Designing a Minibinder for a Sigma Factor

How does a small protein settle onto a helical surface where leucines lie among arginines and glutamates? Oily side chains tend to escape water, while charged ones give it up reluctantly, and a binder has to accommodate both. Our target is a sigma-70 family RNA polymerase sigma factor from Planctomycetota.

The target sequence: MRETGGYLSSRQKELLELLDKSGADLYALLTRLTLREEVAEELMQELFIKLNNSRGAGNIANLNAYARRAAINLAFDWRRSQKRTVLTMGQAGEPVSTEDSPLRKLIHTEELTETLDAVGRLKKSSREVLVMRYLQQESYDNIAEQLGKTSHQVRALCSRAIRNLRNILGSNEHKSSNKEIHNVANR

Our 65-residue starting binder: MTEKELRAKMNKPFLAQPGLEELKEFFKEAEEEFKDSPELMKLIEKTKKQYLSFYELVDIVHGRI

A model of the two together, with the target as the first chain:
């Protein structure tokens, strides 16, 4: 049934080992960065194609670190493309008016989406550091080791990235959404 | 809640978590229900830190903390 024979390349065996050890974590990372299960599945497939075509790490630990960085880049490439697609396609349908739970999910998702979109506007190194620090809970020392930087550099990148995010998100405070609208139930 | 349902929710961070307080209550309930499984408790704690840290980032960049 899933017989592929004995023709797996050395690279394919490495990728299967990576999937077995880290696949769930990579999928969860992609889900956190896209907020959409179906997109995370697509990016997971793209990730493995990219890894299979690379002459990457010589051991599983280096491959895992490379895979995580590649996943971050794929997710934010997707976010940049999604923004262009949304702008050209126009607006999707209106939110469906239902119970409080759907409305709370929409508000919650909007803040997370804004934050992720803002992270996507950062320089690559700042973006990687923030994701590793805040979405993966890596220590500054571990991040420094993975990126070939000092812990001081990583702390500085993280601090600048937070400041830049605040500037990006602060410019959005012009939205006139602090007025309450009286809702008239007609249904 | 079953172990399968727990694992599914912890791999899909935003599918059914309406807000920070409800997320905290979800993890509190999960910790109580599965406290006799060291493996699941490690998974719950790891996932809780990752979600709470992301919400912390959101609060920091919006000036709430």
């Amino acid at each position: 049934m899933r017989e592929t024979g004995g023709y797996l390349s050395s690279r394919q065996k490495e990728l299967l080992e990576l999937l077995d050890k880290s696949g769930a974590d990579l999928y969860a990372l992609l889900t956190r960065l896209t907020l959409r299960e179906e997109v995370a599945e697509e990016l997971m497939q793209e990730l493995f194609i990219k890894l299979n075509n690379s002459r990457g790490a010589g051991n599983i630990a280096n491959l895992n670190a490379y895979a995580r960085r590649a996943a971050i880049n794929l997710a934010f490439d997707w976010r940049r493309s999604q923004k262009r697609t949304v702008l050209t396609m126009g607006q999707a349908g209106e939110p469906v008016s239902t119970e409080d739970s759907p409305l709370r999910k929409l508000i919650h998702t909007e803040e997370l989406t804004e934050t992720l979109d803002a992270v996507g506007r950062l320089k690559k190194s700042s973006r990687e550091v923030l994701v590793m620090r805040y979405l993966q809970q890596e220590s500054y020392d571990n991040i420094a080791e993975q990126l070939g930087k000092t812990s001081h550099q990583v702390r500085a990148l993280c601090s600048r990235a937070i400041r830049n995010l605040r500037n990006i998100l602060g410019s959005n405070e012009h939205k006139s959404s602090n007025k309450e609208i009286h809702n008239v139930a007609n249904r | 809640m079953t172990e399968k349902e727990l694992r599914a929710k912890m791999n899909k961070p935003f599918l059914a978590q309406p807000g920070l307080e409800e997320l905290k209550e979800f993890f509190k309930e999960a910790e109580e229900e599965f406290k006799d499984s060291p493996e699941l408790m490690k998974l719950i704690e790891k996932t809780k830190k990752q979600y709470l840290s992301f919400y912390e980032l959101v609060d920091i960049v919006h000036g709430r903390i």

Every structure and binding outcome here is computed by a model rather than measured. Each step edits the running best, initially the starting binder.

We begin with Leu57Val in the binder's third helix, where the leucine rests against target Tyr134. In what direction, if any, would this move binding?

Prediction: Downward, so we keep leucine. The model cannot place this variant confidently. Valine is shorter and less comfortable in a helix, and either difference may matter.

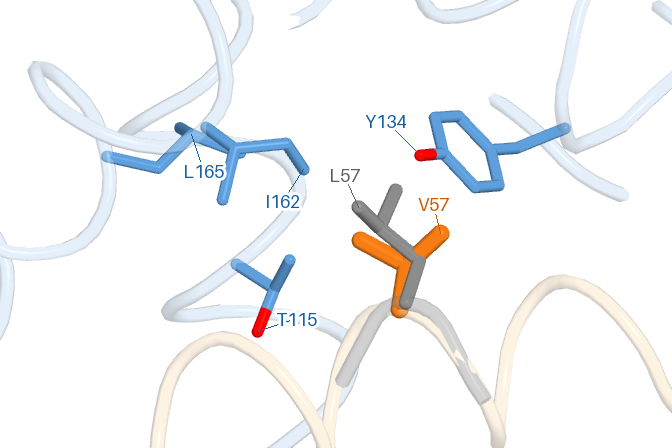
Leu57Val, with the old side chain gray, the new one orange, and target Thr115, Tyr134, Ile162 and Leu165 blue. Only one of the repeated predictions is pictured each time, with dashes for its possible hydrogen bonds; only those that persist from model to model count as bonds in the text.

Binder Gln17, in a loop, has no lasting target partner, while Leu57 meets target Tyr134. Does pairing Gln17His with Leu57Glu cost us anything in binding?

Prediction: Yes, much binding is lost, and we discard both. No reliable pose emerges. A charge at an oily contact is a plausible cause, though we cannot separate the edits.

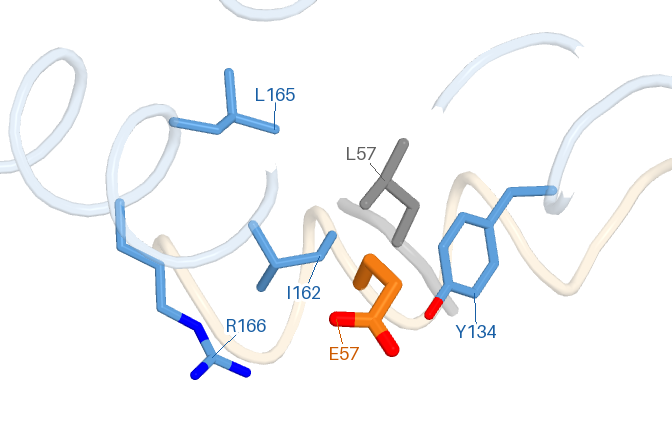
Leu57Glu beside target Tyr134, Ile162, Leu165 and Arg166.

Binder Val61, in the third helix, nestles against target Leu165 and Leu169. Could Val61Arg give a tighter hold?

Prediction: No, a far looser hold, so valine stays. Without a trustworthy pose, we can only infer that these leucines accommodate a long, charged side chain poorly.

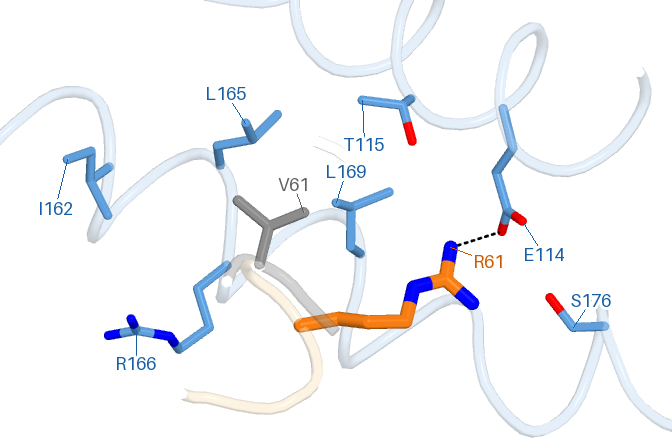
Val61Arg among target residues including Ile162, Leu165, Arg166 and Leu169.

Ala16, in the binder's first helix, makes no consistent target contact. Which way, if at all, would Ala16Leu move binding?

Prediction: Upward, giving a new running best. Leucine finds no steady partner either, but binder Gln50 gains a hydrogen bond to the backbone of target Gln136, and binder His62 now touches target Glu111. The benefit seems indirect.

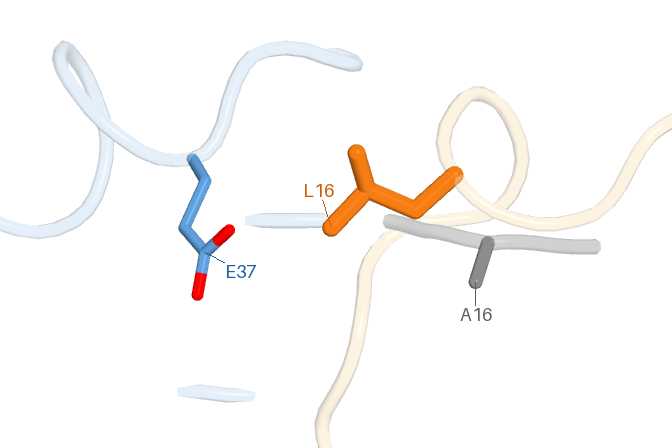
Ala16Leu and target Glu37, with the old binder laid onto the new pose.

Binder Gly19, in a loop, grazes target His108. Gln50, in the binder's third helix, lies against target Arg32, Gln136 and Gln137, hydrogen bonding to Arg32 and the Gln136 backbone. Do Gly19Gln and Gln50Tyr cost us binding?

Prediction: Yes, a great deal, and neither is kept. Gln19 reaches target Lys105, while Tyr50 retains only target Arg32, through packing and a backbone hydrogen bond. Binder Lys12 and His62 also lose contacts. Giving up glutamine's polar network may contribute, as may stiffening the loop.

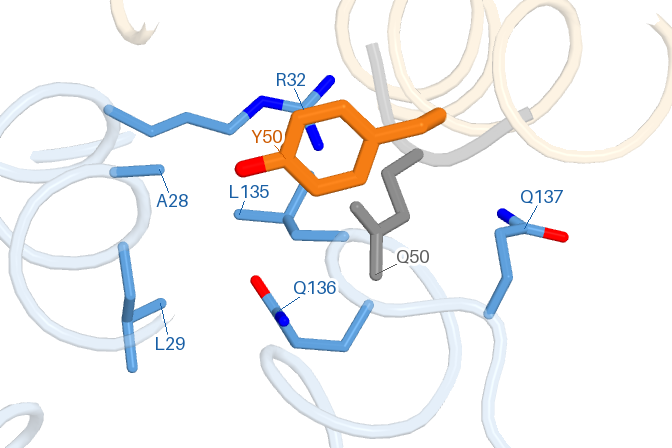
Gln50Tyr with target residues including Arg32, Gln136 and Gln137.

Binder Leu15, in the first helix, has no regular partner, while Val58, in the third, touches target Glu111 and Thr115. Could Leu15Glu with Val58Thr tighten the hold?

Prediction: No, it loosens greatly, and we drop both. Glu15 finds no partner and Thr58 keeps only target Thr115, although the backbone of binder Leu20 gains a hydrogen bond to target His108. Both edits make oily positions polar, and either could be responsible.

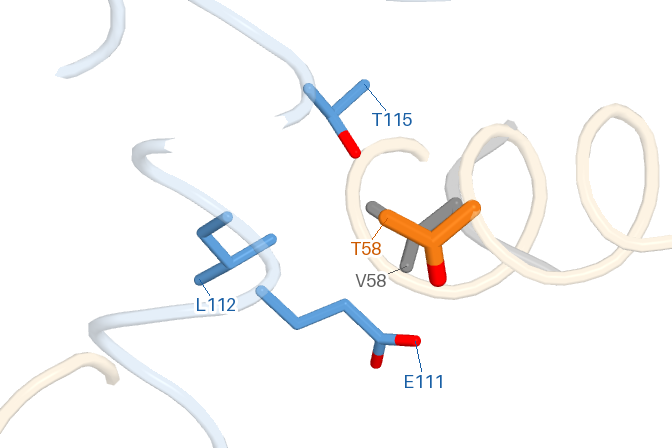
Val58Thr beside target Glu111, Leu112 and Thr115.

Phe14, in the binder's first helix, leans on target Leu35. In what direction, if any, would Phe14Asp move binding?

Prediction: No direction; it stays about level, and we retain phenylalanine. Aspartate makes no steady contact. The salt bridge from binder Lys12 to target Glu37 goes, as does binder Tyr55's contact with target Leu112. Binder Leu57 gains target Thr115, perhaps compensating.

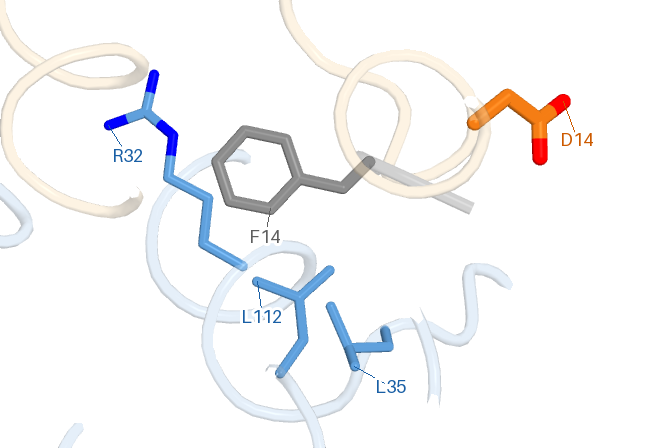
Phe14Asp with target Arg32, Leu35 and Leu112.

Binder Val58 touches target Glu111 and Thr115. Nearby, binder Ile60 meets target Tyr134 and Ile162, and its backbone hydrogen bonds to target Arg166. Do Val58Thr and Ile60Glu cost us anything?

Prediction: Yes, binding falls sharply, so neither stays. Thr58 keeps only target Glu111, and Glu60 exchanges its contacts for packing and a salt bridge with target Arg166. Binder Ser53 loses its hydrogen bond to the target Tyr134 backbone. The new charge pair apparently cannot repay these losses. Val58Thr has now accompanied two setbacks, but neither isolates it.

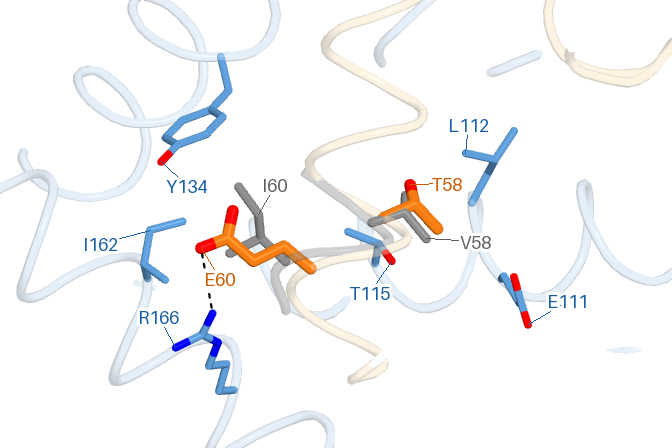
Ile60Glu and Val58Thr with target residues including Glu111, Thr115, Tyr134 and Arg166.

Tyr51, in the binder's third helix, rests on target Arg32. Could Tyr51Ile give a tighter hold?

Prediction: Yes, a tighter hold, and it joins Ala16Leu in the running best. Isoleucine still meets target Arg32, while binder Gln50 stops packing against that residue. These contacts do not explain the gain.

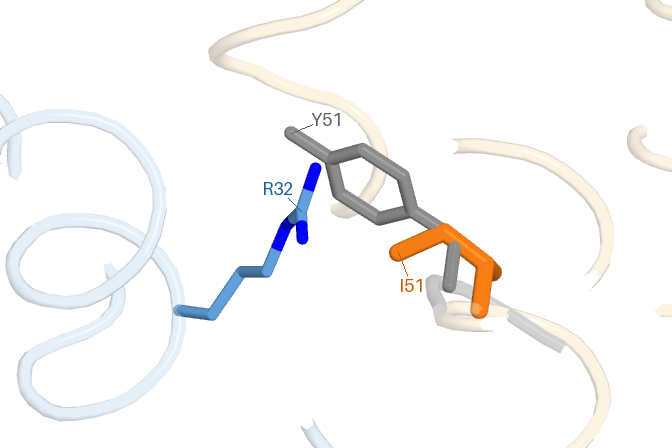
Tyr51Ile beside target Arg32.

Binder Pro13, in the first helix, just brushes target Arg32, and binder Asp59, in the third, has no stable partner. Which way, if at all, would Pro13Lys with Asp59Ala move binding?

Prediction: Upward by a large margin, and both enter the running best. Neither new residue steadily touches the target. Binder Arg7 gains target Ala24 and Asp25, and binder Leu15 gains target Thr31, while binder Asn11, Lys12 and Ile60 lose contacts. Lysine and alanine suit helices better than proline and aspartate, so improved helices may reseat the binder, but the credit belongs to the pair.

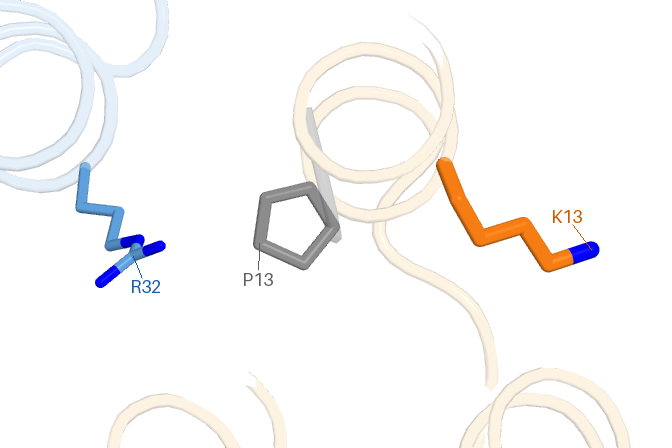
Pro13Lys with target Arg32.

Binder Phe14 now lies against both Arg32 and Leu35 of the target. Does Phe14Glu cost us binding?

Prediction: Yes, heavily, so phenylalanine stays. Glutamate has no lasting contact, and binder Arg7 and Leu15 lose their recent gains, while binder Asn11, Lys12 and Lys13 pick up contacts. Aspartate was tolerated here earlier, so the ring may matter more in the reseated helix, although the two acids could also behave differently.

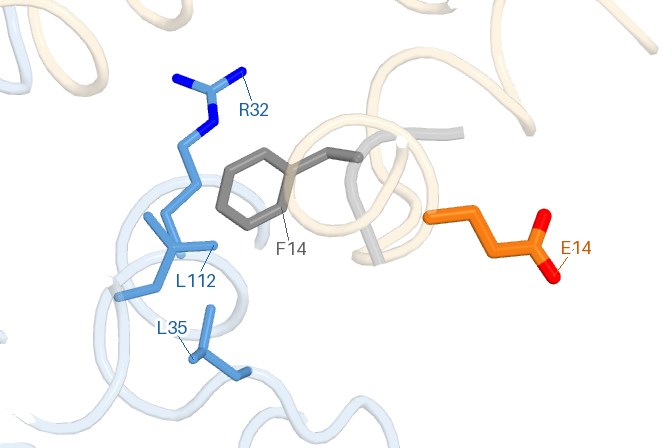
Phe14Glu with target Arg32, Leu35 and Leu112.

His62, late in the binder's third helix, touches target Leu169 and forms hydrogen bonds with target Glu111, Thr115 and Lys175. Could His62Asn tighten the hold?

Prediction: No, the hold stays similar, and we keep histidine. Asparagine preserves only the bond to target Thr115, while binder Val61 gains target Ile162. Histidine's other contacts appear dispensable or replaceable.

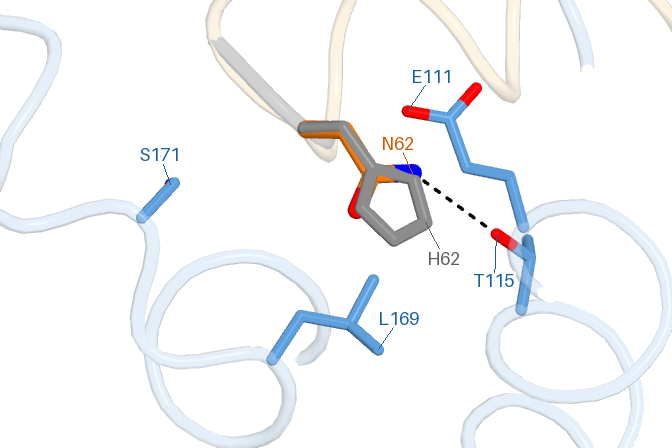
His62Asn with target Glu111, Thr115, Leu169 and Ser171, the old binder overlaid on the new pose.

Phe54, in the binder's third helix, sits among target Leu112, Leu116 and Leu135 and shares a backbone hydrogen bond with target Tyr134. In what direction, if any, would Phe54Asp move binding?

Prediction: Steeply downward, so the ring stays. Aspartate forms a salt bridge with target Arg32 but keeps only Leu135 of those leucines, and binder Gln50 loses its hydrogen bond to that arginine. A small acid probably leaves this oily patch poorly covered.

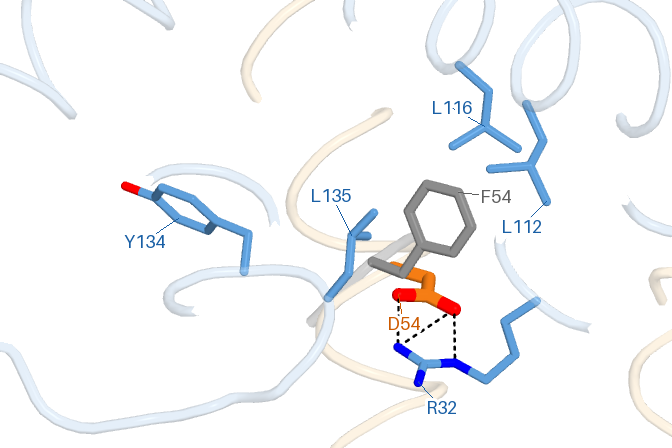
Phe54Asp among target Arg32, Leu112, Leu116, Tyr134 and Leu135.

Arg7, in the binder's first helix, touches target Ala24 and forms a salt bridge with target Asp25. Binder Ile60 offers a backbone hydrogen bond to target Arg166. Do Arg7Tyr and Ile60Leu cost us anything?

Prediction: Yes, binding is lost, and we keep neither. Tyr7 meets target Ala24 and Ala28 and hydrogen bonds to Asp25. Leu60 keeps the backbone bond and adds target Ile162, while binder Gln17 stops packing against target Thr109. The lost salt bridge may outweigh the added packing, though either edit could be responsible.

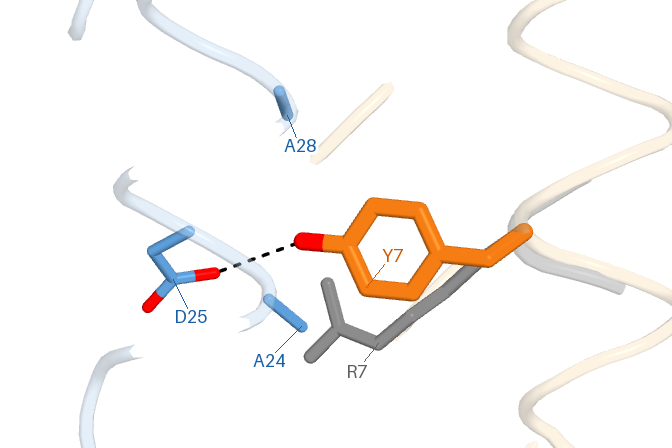
Arg7Tyr beside target Ala24, Asp25 and Ala28.

Lys49, in the binder's third helix, only skims target Gln137. Could Lys49Tyr give a tighter hold?

Prediction: No, the hold is much the same, and lysine stays. Tyrosine skims the same residue, and binder Ile51 loses contact with target Arg32. Position 49 seems peripheral.

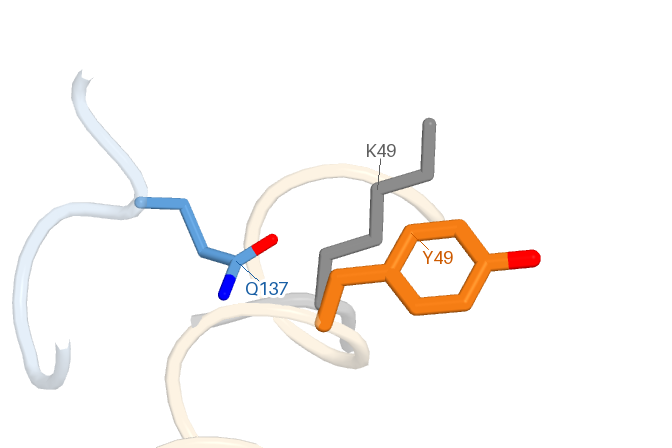
Lys49Tyr beside target Gln137.

The overall best carries Pro13Lys, Ala16Leu, Tyr51Ile and Asp59Ala. It is predicted to bind far better than the start, with a confidently modelled interface.

Its sequence: MTEKELRAKMNKKFLLQPGLEELKEFFKEAEEEFKDSPELMKLIEKTKKQILSFYELVAIVHGRI

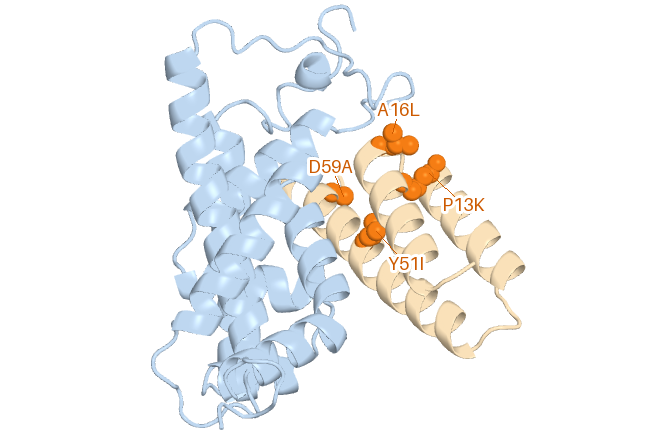
The final complex, with the target pale blue, the binder pale orange, and side chains that differ from the start as orange spheres.

So what does this target want? The predictions favor an oily face on the binder's third helix: Phe54 against target Leu112, Leu116 and Leu135, Leu57 against target Leu130 and Tyr134, and Val61 against target Leu165 and Leu169. In the final arrangement they also favor binder Phe14 over an acid. Paired edits suggest, less firmly, keeping binder positions 15, 58 and 60 nonpolar, Gln50 for hydrogen bonding, and Arg7 opposite target Asp25.

Around that core, the predictions favor isoleucine at binder position 51, leucine at 16, and helix-friendly residues at 13 and 59 together, while 49 and 62 tolerate the alternatives tried. Above all, they disfavor putting charge on the third helix's oily face, even when it brings a new salt bridge.